Client: The target is Mediator of RNA polymerase II transcription subunit 9 from Steinernema carpocapsae: MNQDLTNCDRQLEQIRSSVLALLQAFEKGTGAEVKIRLRNVDAVFTEIRKRGAQMKDLENSEEHQHEKIESLKRRIEKKDAFLDLLNKS

The starting nanobody, numbered sequentially along its chain, is: QVQLVETGGGLVQAGGSLRLSCAASGSTFNIIEMGWFRQAPGKEREFVATIRLSDGRTYYADSVKGRFTISRDNGKNMVYLQMHSLKPEDTAIYYCAALDLELLSTSSPFDYWGQGTQVTVSS

Modelled complex:
């Protein structure tokens, strides 16, 4: 199951809900409510960025870094071999 | 579900101080903002202060700036409102409120509300 697509849809809905509430406050609320709703939108974005950064930190753990380095080395070797073929032609 | 419980209300003379506490319990992982609102008799509920749990940034109503301080503990389950230089106009029921990333209701600025604690400032 692809958790990244489900998580992305959930995050988009969170943003949409907070922005909708802000727009409703612009139409029907007070200036104070607009400020609170704007702060809520910022809190949602901040939390999504924070959780994304925490996921990158897990991916960059020492164990994952070693696995990632070996994977990147293999990708570089394949690209270098492909470029060598192009230069011979 | 999240439950919010306020403590620390009471009677105080004008110029005095009080500290309100709010304990959050339950499924608190998605609580991203907490704050305080108040409602005086016959008036609409009004915003007092909020704190962002991710970075500790605060926001205050103009009527309380410089007199009230919102803070949190390291566990993010407790929020405090330190009130100084209290005025009779600060008399109200004070409600703790929390914003849940998984709810984000459009009908109210916050998703969870406590039962409230009475603050009475005598002249």
């Amino acid at each position: 199951m692809n958790q990244d697509l489900t998580n992305c849809d959930r995050q988009l809905e969170q943003i949409r809900s907070s922005v909708l509430a802000l727009l409703q406050a612009f139409e029907k609320g007070t200036g104070a409510e607009v400020k609170i709703r704007l702060r809520n939108v910022d809190a949602v974005f901040t939390e999504i960025r924070k959780r994304g950064a925490q996921m990158k930190d897990l991916e960059n753990s020492e164990e994952h870094q070693h696995e990632k380095i070996e994977s990147l080395k293999r990708r570089i070797e394949k690209k270098d071999a492909f470029l060598d073929l192009l230069n011979k032609s | 579900q999240v439950q919010l419980v306020e403590t620390g209300g009471g009677l105080v003379q004008a110029g005095g101080s009080l500290r309100l506490s709010c304990a959050a319990s339950g499924s608190t992982f998605n609580i991203i903002e907490m704050g305080w609102f108040r409602q005086a008799p016959g008036k609409e509920r009004e915003f007092v202060a909020t704190i962002r749990l991710s970075d500790g940034r605060t926001y205050y109503a103009d009527s309380v700036k410089g007199r009230f301080t919102i803070s949190r503990d390291n566990g993010k389950n407790m929020v405090y409102l330190q009130m100084h230089s209290l005025k009779p106009e600060d008399t109200a029921i004070y409600y703790c409120a929390a914003l849940d990333l998984e709810l984000l209701s459009t009908s109210s600025p916050f998703d969870y509300w406590g039962q409230g604690t009475q603050v009475t400032v005598s002249s």

Where does it sit?

Consultant: On a helical surface. CDR1 faces the target's A43, V44, E47 and R51, while CDR2 lies by its R39, D42 and T46. CDR3 reaches target R10, Q14, A21, R37, N40 and V44. All structures and effects here come from computation, not experiment. Each mutant is built on and compared with the reference, the best design so far.

Client: What do F29G and T58F do?

Consultant: They are predicted to leave binding about the same, so the reference stands. In CDR1, glycine loses the ring's contact with target R51 but keeps the backbone hydrogen bond, suggesting the ring is dispensable. CDR2 position 58 only grazes target R39 either way.

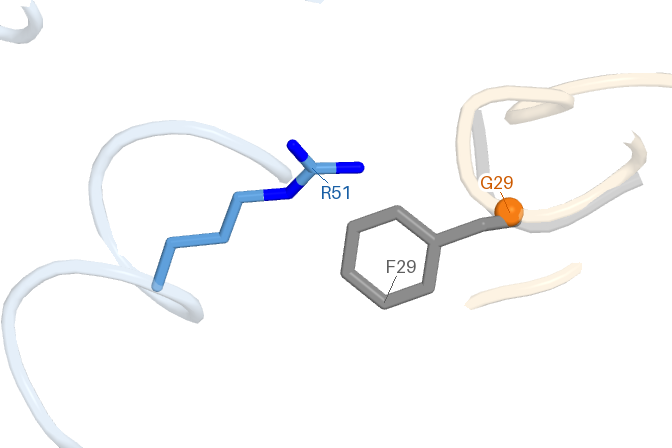
F29G beside target R51, with the old side chain gray, the new one orange and target residues blue. Each close-up shows one of several predicted models, with close polar atoms joined by dashes; the description keeps to bonds found in a majority of the models.

Client: And L53S with E102Y?

Consultant: This mutant is predicted to improve binding and becomes the reference. In CDR3, E102's salt bridge to target R10 and hydrogen bond to Q14 give way to a tyrosine that lies against R10 and hydrogen-bonds to it. CDR2 position 53 has no lasting contact before or after, and binder E33 loses its salt bridge to target R39. The contacts don't clearly explain the gain.

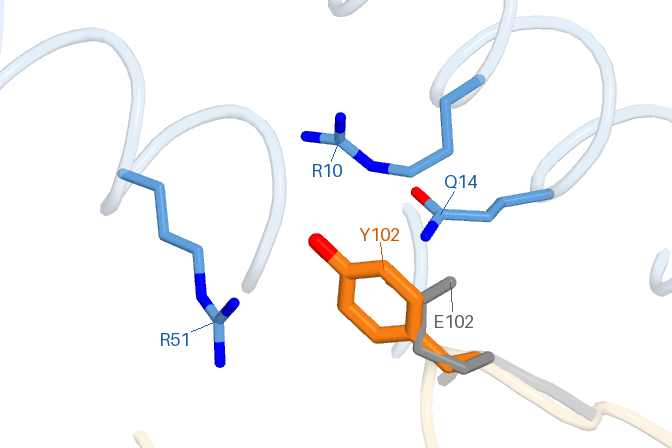
E102Y with target R10, Q14 and R51.

Client: What about L101V and F110I?

Consultant: They are predicted to destabilize the complex severely, leaving no reliable binding mode. Binder L101 rests against target Q14 and V44, and valine may be too short for that. F110, also in CDR3, only brushes target I36 and N40, but might support the loop.

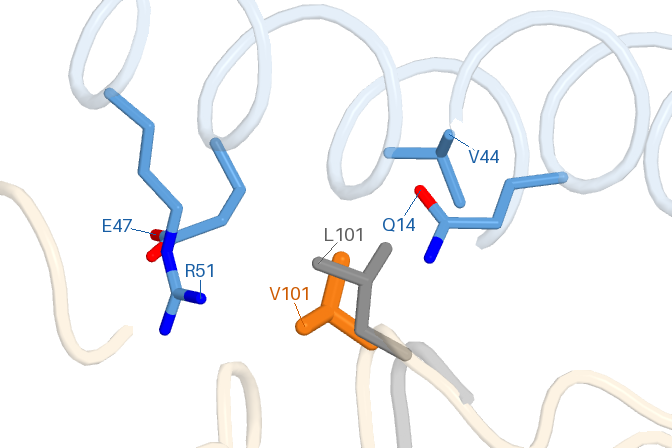
L101V with target Q14, V44, E47 and R51.

Client: How do N30Q, Y59Q and Y102R fare?

Consultant: They are expected to reduce affinity. Binder Q30 keeps the hydrogen bond to target R51, and Q59 still touches target R39. R102, however, loses the tyrosine's hold on target R10, plausibly because two arginines repel.

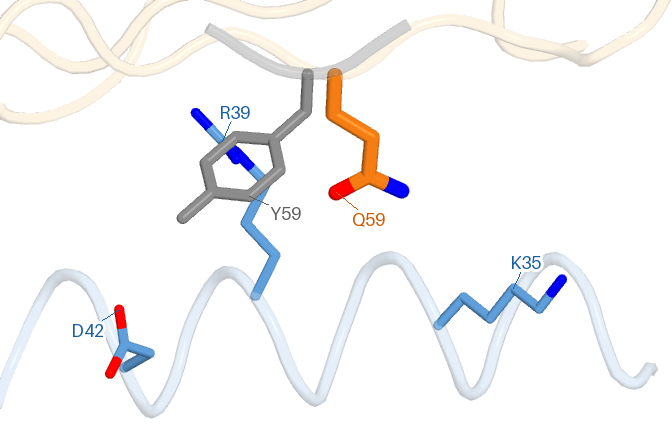
Y59Q with target K35, R39 and D42.

Client: Suppose we make L101G and F110L.

Consultant: That is predicted to impair binding greatly, and the nanobody cannot be placed with confidence. Glycine removes the side chain that meets target Q14 and V44, and may loosen CDR3. Since F110 changes again too, the blame cannot be divided.

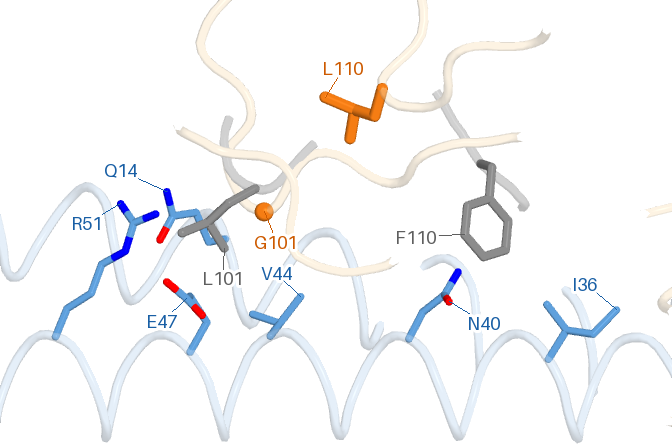
L101G and F110L overlaid on the reference pose, near target Q14, I36, N40 and V44.

Client: What happens with R52N and S54Y in CDR2?

Consultant: The pair is predicted to destabilize the complex. Binder R52 forms a salt bridge with target D42 and lies against A43, whereas the shorter, neutral asparagine hardly reaches the surface. Y54 adds contact with target K50, apparently too little to compensate.

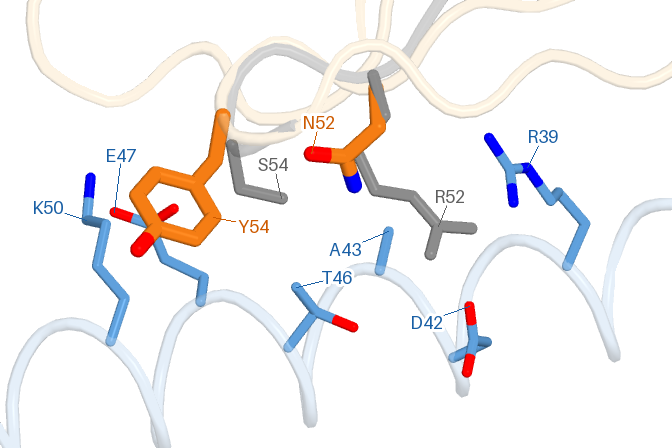
R52N and S54Y with target D42, A43, T46 and K50.

Client: And I32K, Y59R and T106W?

Consultant: Together they are expected to reduce affinity sharply, with no dependable pose. Lysine puts a charge where binder I32 covers the nonpolar target A43 and V44. R59 brings positive charge toward target R39, and tryptophan may crowd target A21, which T106 touches. Any of these could be responsible.

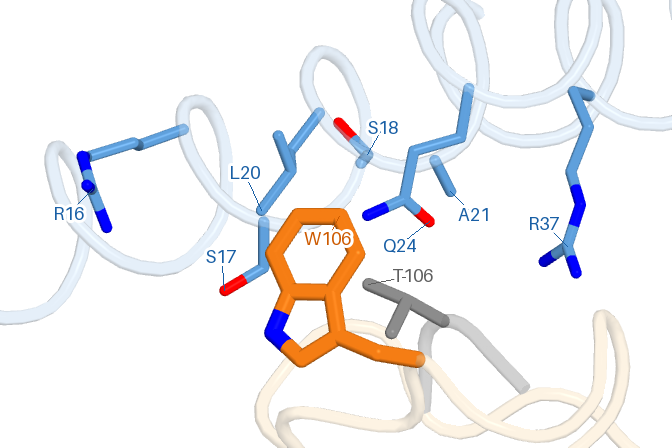
T106W overlaid on the reference pose, near target L20, A21, Q24 and R37.

Client: How about F29Y with P109S?

Consultant: Binding is predicted to be badly impaired, and the placement becomes uncertain. Binder F29 lies against target R51, and tyrosine keeps a ring there. P109 hydrogen-bonds to target N40 through its backbone. Serine could too, so I suspect the loss of proline's rigidity in CDR3.

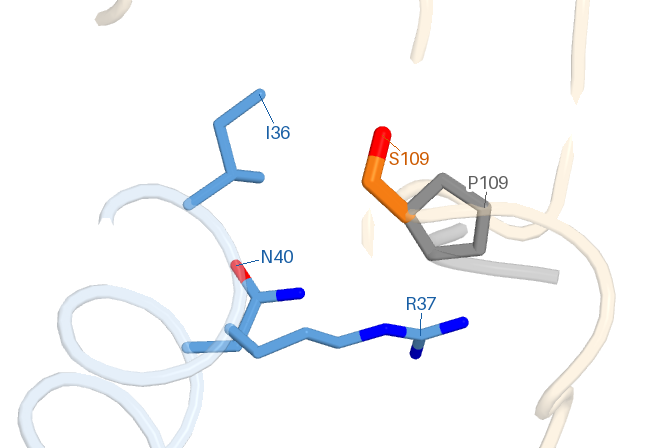
P109S with target I36, R37 and N40.

Client: What do you expect from Y102R and L104M?

Consultant: They are predicted to impair binding. R102 again loses target R10, and only skims Q14. Methionine keeps L104's contact with target V44 while trading Q14 for S17. That looks like the milder change, so charge repulsion is the likelier cause.

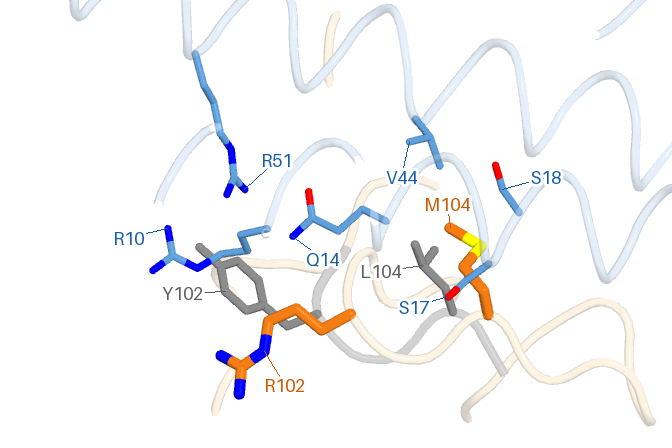
L104M and Y102R with target R10, Q14, S17 and V44.

Client: And L101F with S108D?

Consultant: This mutant is expected to reduce affinity. F101 keeps target Q14 and V44 and adds Q11, E47, I48 and R51, but binder F29 loses R51 and Y102 loses its hydrogen bond to target R10. The bulky ring may displace its neighbors. D108 preserves serine's backbone bond to target R37.

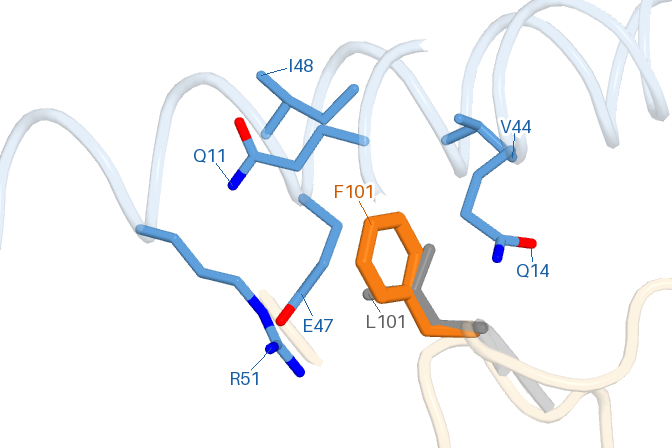
L101F with target Q11, Q14, V44, E47, I48 and R51.

Client: What about F29L, N30I and S105R?

Consultant: They are predicted to destabilize the complex greatly, and no convincing arrangement emerges. Isoleucine cannot make N30's side-chain hydrogen bond to target R51, which F29 also touches. Binder S105 bonds to target R37 through its backbone, so arginine there probably brings like charges together.

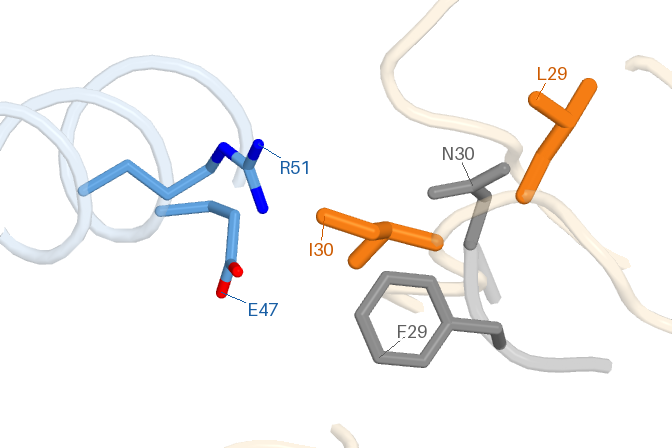
N30I and F29L with target E47 and R51.

Client: And F29L with S105D?

Consultant: That pair is predicted to impair binding. L29 retains just the backbone bond to target R51. D105 loses the backbone bond to target R37 despite its complementary charge, and binder L101, Y102 and L104 all shed contacts. Perhaps CDR3 needs a small, neutral residue here to hold its shape.

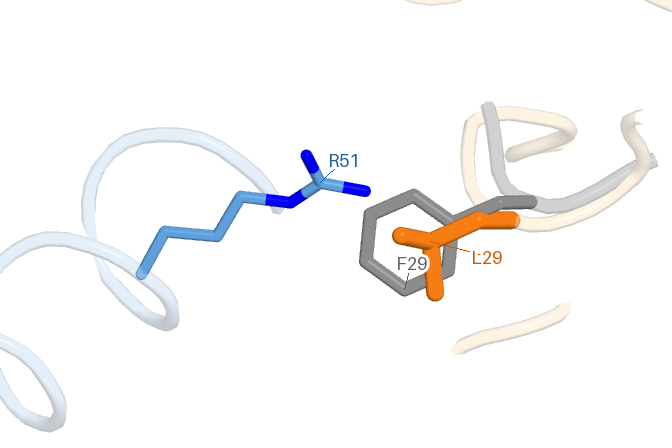
F29L beside target R51.

Client: What comes of I32G, S54T and L104E?

Consultant: Affinity is expected to be greatly reduced, with no trustworthy pose. Binder I32 and L104 both cover target V44. Glycine strips away one side chain and glutamate makes the other charged, which probably spoils that hydrophobic patch. S54 is only lightly engaged, near target T46, E47 and K50.

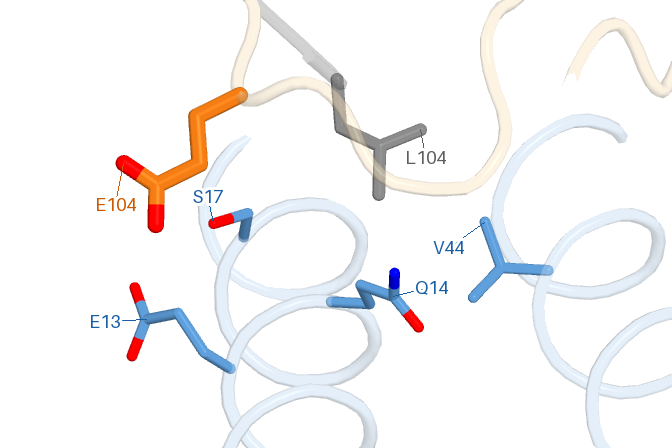
L104E overlaid on the reference pose, near target E13, Q14, S17 and V44.

Client: How do R52S and L103G compare?

Consultant: They are predicted to destabilize the complex. S52 loses the salt bridge to target D42 and makes no lasting contact. G103 gains a backbone bond to target Q14, which the leucine lacks, but binder L101 and L104 no longer nestle against that glutamine.

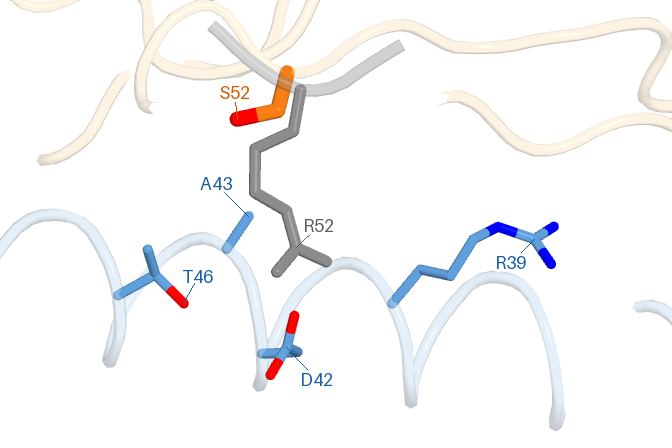
R52S with target R39, D42, A43 and T46.

Client: What about E33A, Y102E and S107N?

Consultant: These are expected to enhance affinity, and all carry into the new reference. E102 restores the salt bridge to target R10 and the hydrogen bond to Q14. A33 in CDR1 makes no lasting contact, and N107 in CDR3 only grazes target R37, while binder S54 gains a backbone bond to target K50. Swaps in both directions at 102 accompany predicted gains, so the companion substitutions may matter.

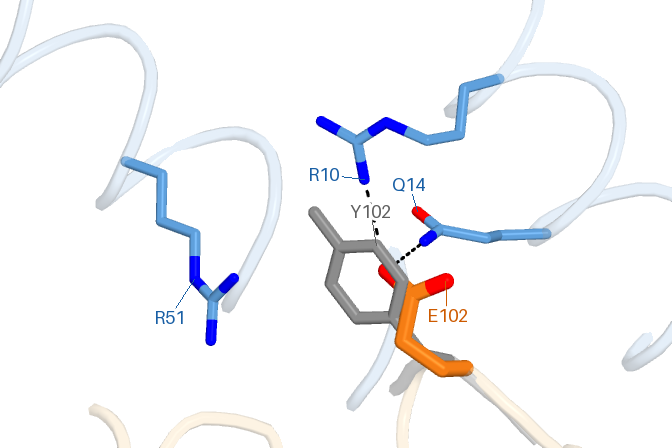
Y102E with target R10, Q14 and R51.

Client: And R52S with L99I?

Consultant: This mutant is predicted to impair binding severely. S52 gives up arginine's contacts with target D42, A43 and T46, and the nanobody shifts position. In CDR3, I99 touches target N40 just as leucine does. R52 looks like an anchor, though isoleucine's branching may add to the damage.

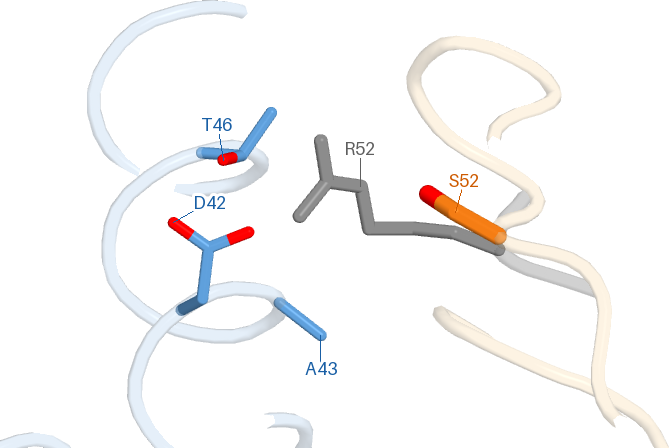
R52S with target D42, A43 and T46.

Client: What do N30D and T106L do?

Consultant: They are predicted to stabilize the complex, so this mutant becomes the reference. D30 turns a hydrogen bond with target R51 into a salt bridge. L106 keeps threonine's contact with target A21 and backbone bond to R37, and adds hydrophobic contact with L20 and a backbone bond to Q24. Either substitution, or both, could supply the gain.

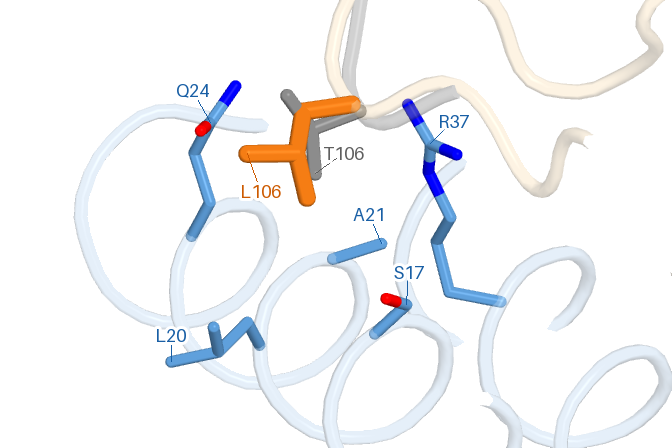
T106L with target S17, L20, A21, Q24 and R37.

Client: How about L104P and P109S?

Consultant: They are expected to reduce affinity drastically, leaving the binding mode unresolved. Proline removes the leucine that spans target Q14, S17 and V44, and constrains the backbone. Serine relaxes it where P109 bonds to target N40. Both could distort CDR3.

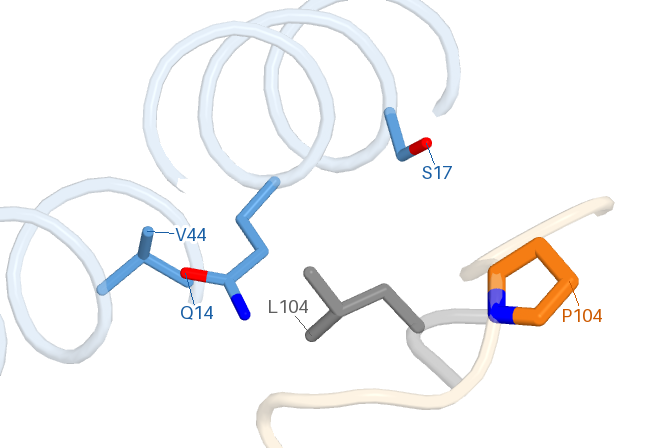
L104P overlaid on the reference pose, near target Q14, S17 and V44.

Client: And R52H, Y59D and S108F?

Consultant: Binding is predicted to be strongly impaired. H52 touches target R39, D42 and A43 but loses the salt bridge to D42, which binder R57 takes over. D59 still meets target R39, F108 keeps the backbone bond to target R37, and binder S54 loses its bond to target K50. With so much retained, the contacts don't explain the size of the drop.

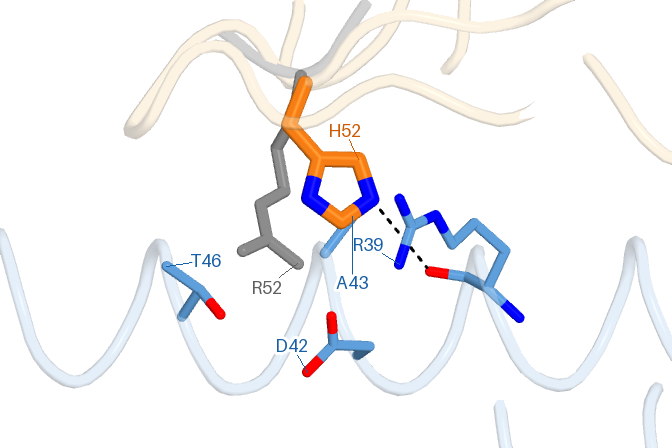
R52H with target R39, D42, A43 and T46.

Client: Which design is best overall?

Consultant: The one with N30D, E33A, L53S, T106L and S107N, and position 102 back to glutamate. It is predicted to bind far better than the start, though its modelled interface is only moderately certain.

Its sequence is: QVQLVETGGGLVQAGGSLRLSCAASGSTFDIIAMGWFRQAPGKEREFVATIRSSDGRTYYADSVKGRFTISRDNGKNMVYLQMHSLKPEDTAIYYCAALDLELLSLNSPFDYWGQGTQVTVSS

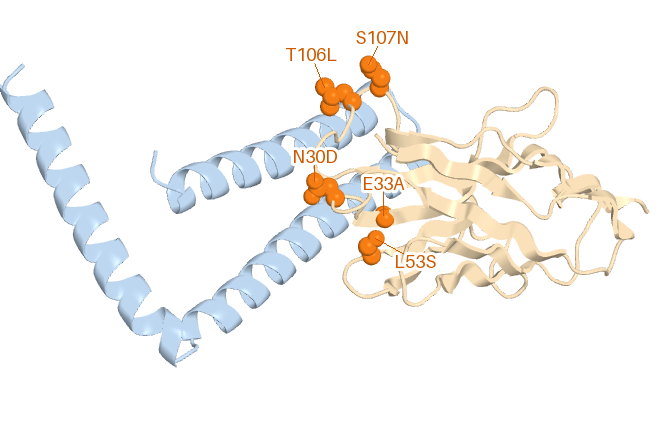
The final complex, with the target pale blue, the binder pale orange and side chains that differ from the start as orange spheres.

Client: So what does this target want from a binder?

Consultant: The predictions favor a hydrophobic center ringed by complementary charges, although the substitutions come in groups and individual roles are inferred. Binder I32, L101 and L104 cover target V44, and leucine at 106 reaches target L20 and A21. Around them, arginine at binder 52 pairs with target D42, aspartate at 30 with target R51, and glutamate at 102 with target R10, where tyrosine also serves. CDR3's backbone grips target R37 and N40, which argues for keeping binder S105, S108 and P109.

The predictions argue against replacing binder R52, or placing positive charge at 59, 102 or 105, opposite the target's arginines. They also disfavor shrinking or enlarging L101, putting charge or glycine in the hydrophobic center, and adding or removing prolines in CDR3.